Engineer: The target is an ArsR family transcriptional regulator from a Candidatus Bathyarchaeota archaeon. Its site spans helices, strands and connecting loops, and our binder is an antibody Fv.

Target sequence: MEIEEVFSSKPRMKILRLVARLGALNVSDIARRIKLNYSTTNQHLKLLEAEGILQQRVYGRIRIYRFNDGAPKAIAVKNLIETWEQNK

Starting design: VH: EVQLVESGGDLVKPGGSLKLSCAASGFFFNLYAMSWVRQTPDKRLEWVATISRDGSSTYYPDTVKGRFTISRDNAKNTLYLQMSSLKSEDTAMYYCTREQPYDPEIPTFMGYWGQGTSVTVSS VL: NIMMTQSPSSLAVSAGEKVTMNCKSSQSFYYKGRKMDRLAWYQQKPGQSPKLLIYWAFLQASGVPDRFTGSGSGTDFTLTISSVQTEDLAVYYCHQTDDDGINTFGGGTKLEIK

This is the structural model for those sequences.
Amino acid sequence: MEIEEVFSSKPRMKILRLVARLGALNVSDIARRIKLNYSTTNQHLKLLEAEGILQQRVYGRIRIYRFNDGAPKAIAVKNLIETWEQNK
Amino acid sequence: EVQLVESGGDLVKPGGSLKLSCAASGFFFNLYAMSWVRQTPDKRLEWVATISRDGSSTYYPDTVKGRFTISRDNAKNTLYLQMSSLKSEDTAMYYCTREQPYDPEIPTFMGYWGQGTSVTVSS
Amino acid sequence: NIMMTQSPSSLAVSAGEKVTMNCKSSQSFYYKGRKMDRLAWYQQKPGQSPKLLIYWAFLQASGVPDRFTGSGSGTDFTLTISSVQTEDLAVYYCHQTDDDGINTFGGGTKLEIK
């Protein structure tokens, strides 16, 4: 997926900012904080996982999303967001 | 990258006063709540104080309330603990801590700790 | 008054063995917003400051090996080390916050390697 397609979505950018600042979060908590329904939130999370930016971890019934800190693309995205938020 | 460096620990007599400092670097200090935690000689950990990121709210356990004051100077990236009416039970290693993860809805955990500064209250 | 009780107070095991230690609280610290318990585990190696190991009862902090797992809910929590390494020699503390912003630590569990 092209970089402009990943970053042109306001909901996806909200998700990335949230996970970069708050760390690992479950799907329902992300949806609540960005004020979006679960289904749409989940679609964005699956896209970000498929791009290798976020990763899902499952703990029983709880699905957690966090940055994929082993992937260079994910590290670069997280650093961009953190630098932006630190200087806002 | 996150660094917290405490200073100001000393030997003081009961009833005395002491001010601890914590120099912070590697993060935007004004975006995080900060705490002091002490470790007594028997290795127990005891929370001492917390201050909100802008300094508007402070929290203390009853054991130190009225005797200790937490403060911060966000322009200098420095956290402080002013201690007065010191007692022998205040003898401990004092750690500066920063919240981790950040969460604007609730306090979280002590994700970063300094090396500590030693306070001894003895005659 | 909030009480956090850790057990055992100490234990010694051989490298490669599984270790389980417990933290029991006098009340629940569940946060409905995250659907998680406000409980953390800290590791303090000899001569070092405490280090956050597990948060939200089961999430590993950054850089923490997968052999460290947290579990439990309500008032009973467990830290498990699936295959103990020599560098795991430390005191382990549990920690919680309450609705009034009070922080409480357990008394610690000292882990020794035979």

How do they meet?

Analyst: Every structure and binding effect here is a prediction from modelled interfaces, not a measurement. H: and L: mark the binder's heavy and light chains, target residues have no prefix, and numbering runs sequentially along each chain.

In CDR-H3, H:Tyr102 rests against Arg21 and Leu22, while H:Asp103 and H:Glu105 pair with target arginines. H:Phe28 meets Gln86, L:Arg34 hydrogen-bonds to Ala24 and Asn26, and L:Phe58 and L:Leu59 cover the strand surface around Tyr59.

Engineer: What happens with H:P101V+H:E105L, both in CDR-H3?

Analyst: Predicted affinity falls sharply. H:Pro101 only grazes Leu22, but H:Glu105 forms salt bridges with Arg32 and Arg33, which leucine cannot make. The variant has no reliable placement on the target, and either mutation could be responsible.

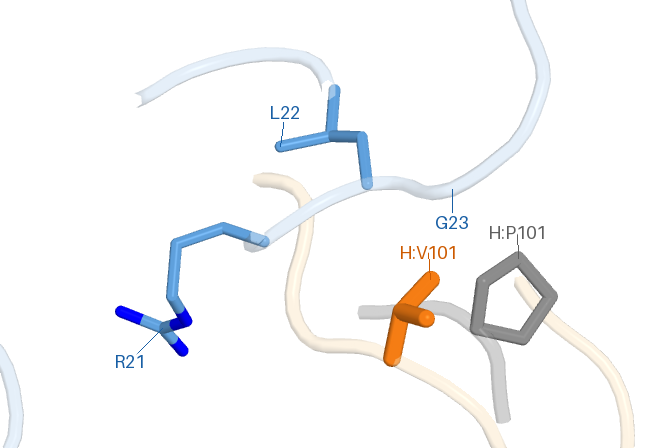
H:P101V is overlaid on the earlier pose near Arg21, Leu22 and Gly23, with the old side chain gray, the new one orange and target residues blue. Each close-up shows one of several predicted models, with close polar atoms joined by dashes; the text follows the consensus of the predictions, so the two can differ.

Engineer: How about H:Y32E+L:Y55R, in CDR-H1 and the light framework?

Analyst: That pair is predicted to bind far worse. H:Tyr32 lightly touches Arg21, and L:Tyr55 brushes Ala24. With charges replacing both rings, no dependable pose emerges, so slight contact need not mean a position is free to change.

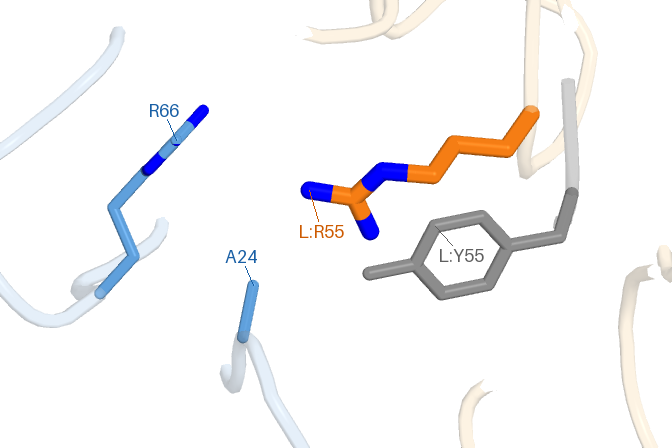
L:Y55R is shown with Ala24 and Arg66.

Engineer: And L:Y55K alone?

Analyst: It is expected to hurt badly. Lysine replaces the ring beside Ala24, and the binding arrangement becomes uncertain. This single mutation suggests that the position needs its tyrosine, dislikes positive charge, or both.

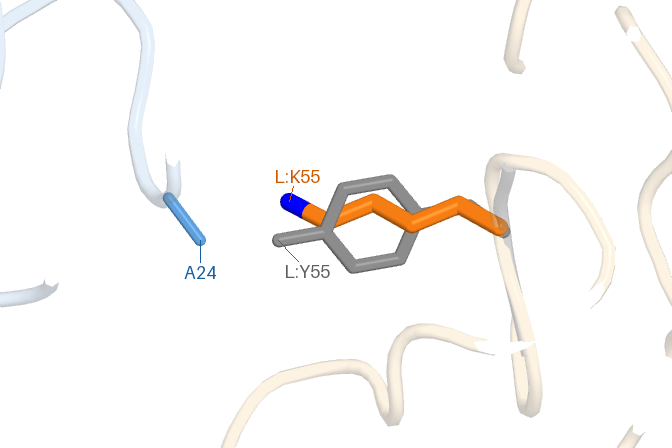
L:Y55K is overlaid on the earlier pose beside Ala24.

Engineer: What does H:Y32L+H:Y102F do?

Analyst: Predicted affinity decreases steeply. H:Tyr32 loses its ring near Arg21, while H:Tyr102, lying against Arg21 and Leu22, loses only its hydroxyl. There are no trustworthy new contacts to show which loss matters.

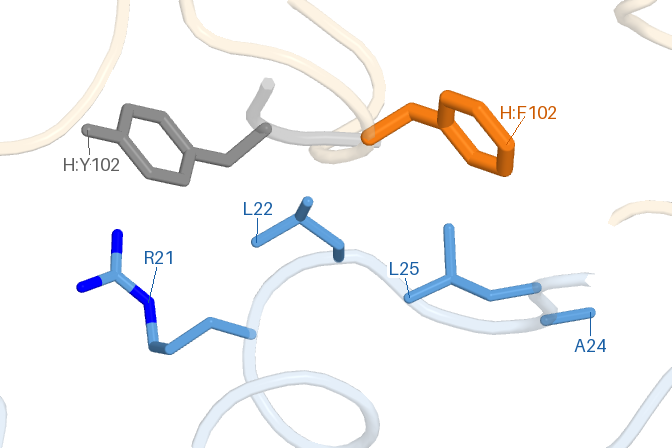
H:Y102F is overlaid on the earlier pose with Arg21, Leu22, Ala24 and Leu25.

Engineer: The next round is H:P101R+H:E105Y. How does it fare?

Analyst: It is predicted to bind much worse, with no settled pose. The acid that pairs with Arg32 and Arg33 disappears, and arginine replaces the proline by Leu22. A more positive loop plausibly suits this arginine-rich surface poorly.

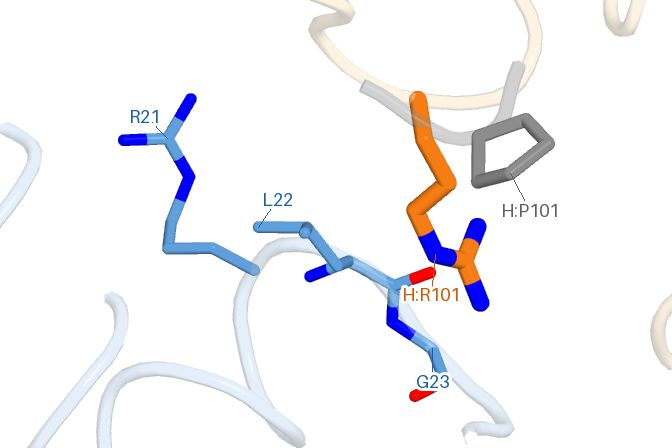
H:P101R is overlaid on the earlier pose near Arg21, Leu22 and Gly23.

Engineer: What about H:Y32F+L:L59N, which reaches into CDR-L2?

Analyst: Predicted affinity falls a long way, and the complex cannot be modelled with confidence. H:Tyr32 gives up its hydroxyl near Arg21, and polar asparagine replaces the leucine against Tyr59 and Ile64. Lost hydrophobic packing is a reasonable guess, though neither mutation is isolated.

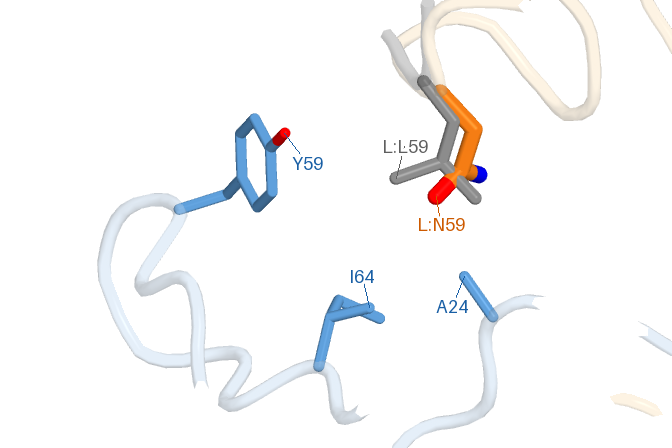
L:L59N is overlaid on the earlier pose with Ala24, Tyr59 and Ile64.

Engineer: And L:Y30F, in CDR-L1?

Analyst: Predicted affinity is essentially unchanged. Neither ring makes a lasting contact with the target, so the hydroxyl appears dispensable. The starting design remains the incumbent, our best so far.

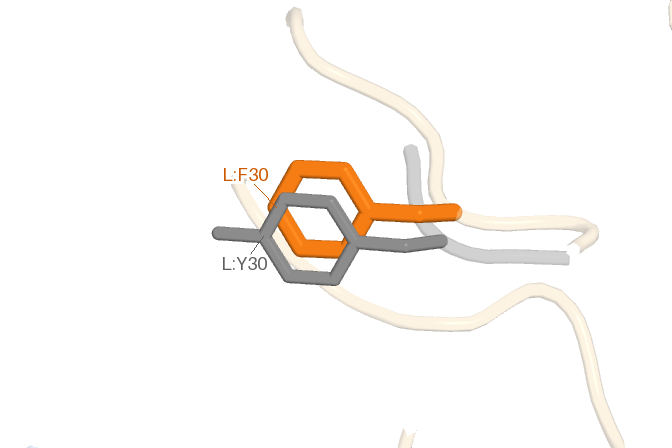
L:Y30F is shown with no target residue close enough to draw.

Engineer: What comes of H:L31A+L:K35L, in CDR-H1 and CDR-L1?

Analyst: The pair is expected to hurt. H:Leu31 skims Arg21 and Glu85, and L:Lys35 skims Ser28, whereas neither replacement keeps a steady contact. Alanine may be too short to reach, but its effect cannot be separated from its partner's.

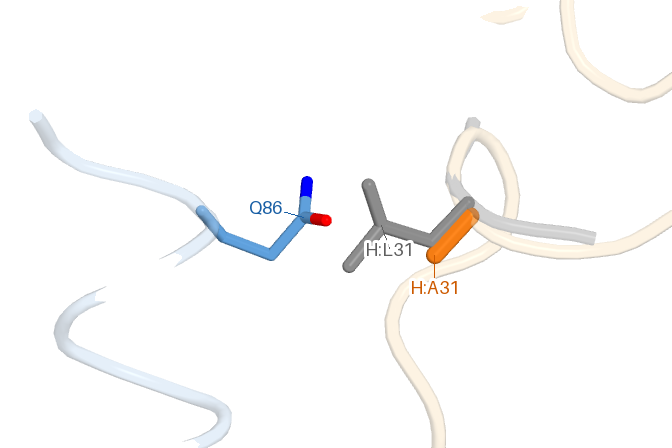
H:L31A is shown near Gln86, with the old binder overlaid on the new pose.

Engineer: How does L:L59F do?

Analyst: It is predicted to bind far worse. Leucine's fit against Tyr59 and Ile64 gives way to an uncertain pose. Phenylalanine is also hydrophobic, so I infer that size and shape matter on this patch.

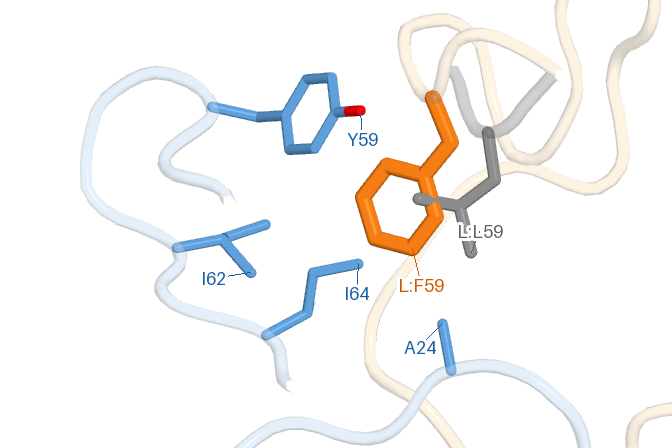
L:L59F is shown with Ala24, Tyr59, Ile62 and Ile64.

Engineer: What about H:P101T+L:K35G?

Analyst: Predicted affinity rises, and both mutations enter the incumbent. H:Thr101 nestles against Leu22, which proline only grazes, while L:Gly35 gives up the faint Ser28 contact. H:Tyr102 leaves Leu22, gains Ala20 and Glu82, and forms a backbone-to-backbone hydrogen bond with Arg21. Removing proline's constraint may let CDR-H3 settle differently, although the flexible glycine could contribute too.

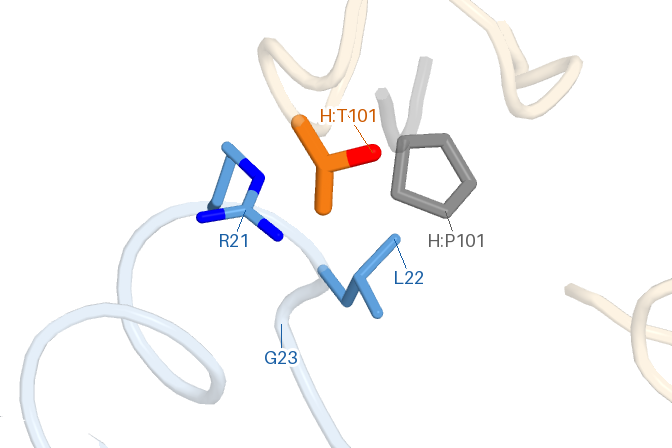
H:P101T is shown with Arg21, Leu22 and Gly23.

Engineer: On that incumbent, what does H:Y102E do?

Analyst: Predicted affinity decreases greatly. The tyrosine lies against Ala20, Arg21, Glu82 and Glu85, and with glutamate there is no credible pose. Trading a broad ring for a negative charge beside two target acids probably costs packing and adds repulsion.

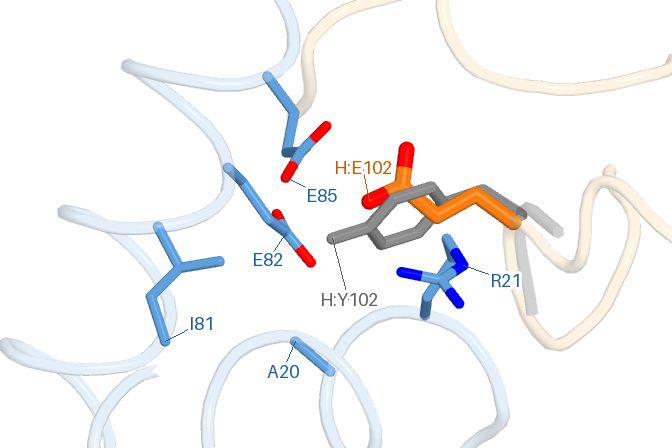
H:Y102E is overlaid on the earlier pose with Ala20, Arg21, Glu82 and Glu85.

Engineer: And H:F28L, in CDR-H1?

Analyst: This variant is predicted to bind worse. Phenylalanine covers Glu82, Thr83 and Gln86, but leucine misses Thr83. A new hydrogen bond from H:Asn30 to Gln86 apparently cannot make up for the smaller footprint on that helix.

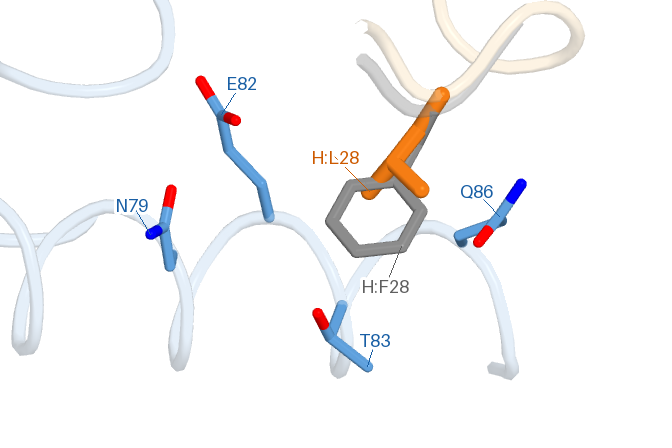
H:F28L is shown with Glu82, Thr83 and Gln86.

Engineer: How does H:D103P+L:L59Q turn out?

Analyst: It is expected to hurt severely, leaving the pose unresolved. H:Asp103 touches Leu22 and holds Arg21 through a salt bridge and a backbone hydrogen bond; proline has neither the charge nor a backbone NH. Glutamine meanwhile puts a polar group where leucine meets Tyr59 and Ile64. Either could explain the result.

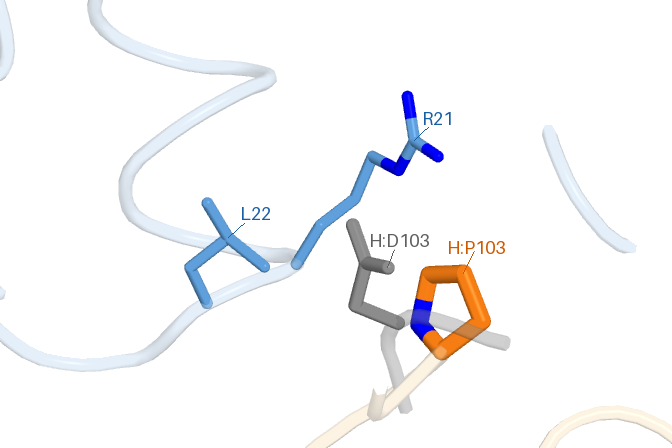
H:D103P is shown with Arg21 and Leu22.

Engineer: What happens with H:T101I?

Analyst: Predicted affinity falls sharply. Both side chains sit against Leu22, so the contacts do not explain it. Since isoleucine is larger and lacks the hydroxyl, the position may prefer something small and polar.

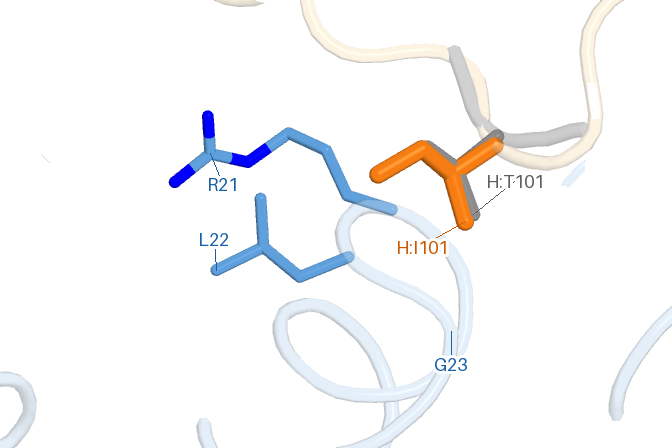
H:T101I is shown with Arg21, Leu22 and Gly23.

Engineer: And H:P104D+L:Y31D, in CDR-H3 and CDR-L1?

Analyst: The pair is predicted to bind better and is carried forward. Neither old residue has a steady contact in the incumbent, and of the new ones only H:Asp104 brushes the target, at Arg21. Elsewhere, H:Glu105 gains a salt bridge to Arg33, L:Met36 meets Ile64, and L:Tyr55 hydrogen-bonds to Arg66. In exchange, H:Asp103 loses its Arg21 salt bridge, L:Gly33 its backbone bond to Arg33, and L:Leu59 its Tyr59 contact. The benefit looks indirect, perhaps from altered loop shape or added negative charge near a basic surface.

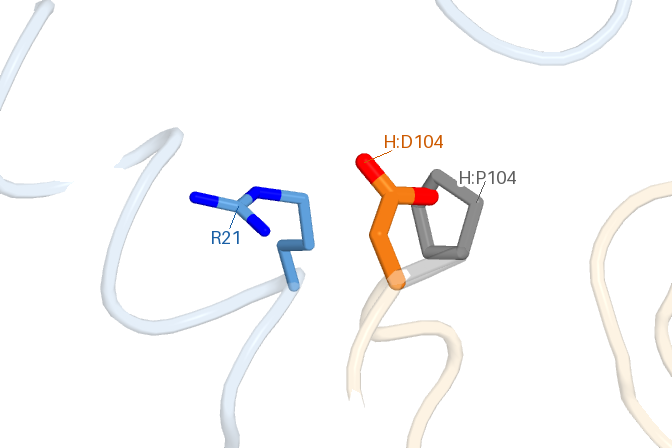
H:P104D is shown beside Arg21.

Engineer: What does H:F28V+H:Y102H do from there?

Analyst: Predicted affinity decreases. Valine, like leucine earlier, misses Thr83. Histidine retains the Ala20 and Arg21 contacts and adds a hydrogen bond to the Ala20 backbone, but loses Glu82 and Glu85. H:Leu31 also parts from Gln86. Together, the smaller residues seem to loosen the hold on that helix.

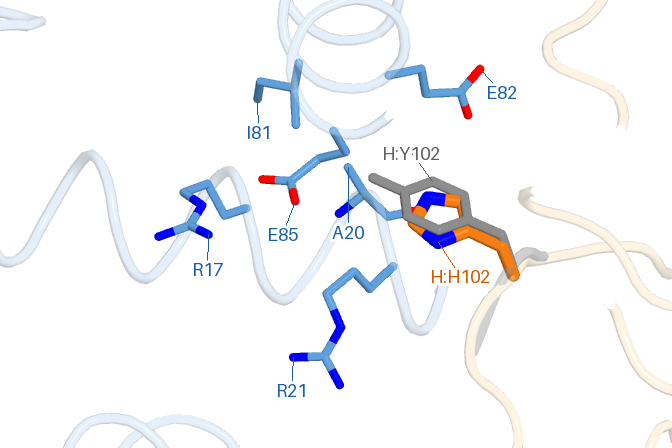
H:Y102H is shown with Ala20, Arg21, Glu82 and Glu85.

Engineer: How about H:Y102R+L:Y55R?

Analyst: That design is predicted to bind much worse. H:Arg102 stays on Arg21 and forms a salt bridge with Glu85, but lacks the ring's wider packing. L:Arg55 replaces a hydrogen bond to Arg66 with a nearby like charge. H:Leu31 also loses its packing against Glu85, as does H:Asp103 against Arg21 and Leu22. Repulsion and lost packing probably outweigh the new ion pair.

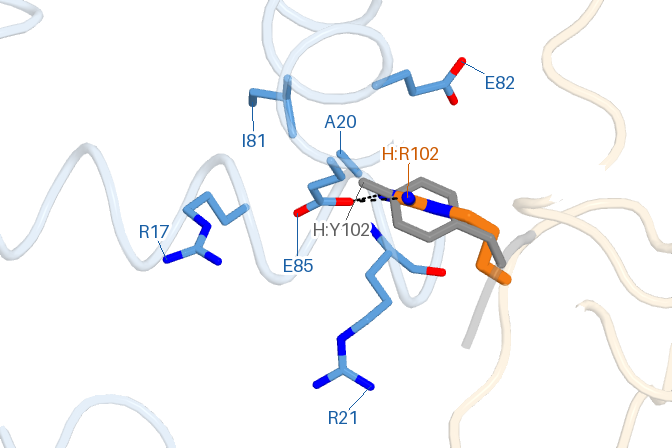
H:Y102R is shown with Ala20, Arg21, Glu82 and Glu85.

Engineer: And H:Q100M, in CDR-H3?

Analyst: Predicted affinity increases, making this the incumbent. Neither glutamine nor methionine steadily touches the target, but H:Asp103 recovers its salt bridge with Arg21. The less polar side chain may support the loop from within, though the contacts do not establish that.

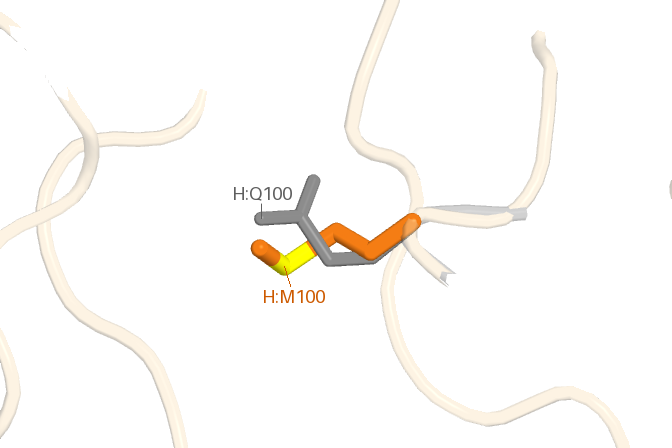
H:Q100M is shown with no target residue close enough to draw.

Engineer: Which design is best overall?

Analyst: The one carrying H:Q100M+H:P101T+H:P104D+L:Y31D+L:K35G. It is predicted to bind far better than the start, and its interface is modelled with confidence.

Final design: VH: EVQLVESGGDLVKPGGSLKLSCAASGFFFNLYAMSWVRQTPDKRLEWVATISRDGSSTYYPDTVKGRFTISRDNAKNTLYLQMSSLKSEDTAMYYCTREMTYDDEIPTFMGYWGQGTSVTVSS VL: NIMMTQSPSSLAVSAGEKVTMNCKSSQSFYDKGRGMDRLAWYQQKPGQSPKLLIYWAFLQASGVPDRFTGSGSGTDFTLTISSVQTEDLAVYYCHQTDDDGINTFGGGTKLEIK

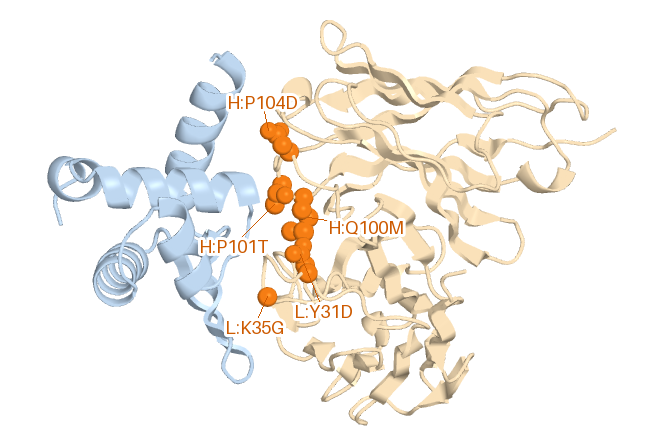
The final complex shows the target in pale blue and the binder in pale orange, with side chains that differ from the start as orange spheres.

Engineer: So what does this target want from a binder?

Analyst: The predictions favor broad aromatic rings on the helices: H:Phe28 across Glu82, Thr83 and Gln86, and H:Tyr102 spanning Ala20, Arg21, Glu82 and Glu85. H:Leu31 adds packing nearby, and H:Tyr32 hydrogen-bonds to Glu82. In CDR-H3 they favor small, polar H:Thr101 against Leu22 and acidic H:Asp103 at Arg21, with H:Met100 seemingly helping indirectly.

On the strands, they favor aliphatic L:Leu59 against Arg57 and Ile64, and L:Tyr55 bonding to Arg66. L:Phe58 on Tyr59 and Ile64, and L:Arg34 paired with Asp29, also carry contacts, though no round varies them. The added aspartates and glycine are favored only as parts of paired mutations.

The predictions argue against shrinking H:Phe28, replacing H:Tyr102 with a charged residue, putting a larger hydrophobic group at H:Thr101, or placing positive charge at L:Tyr55. At L:Leu59 they disfavor a bulky ring and, less certainly, a polar amide.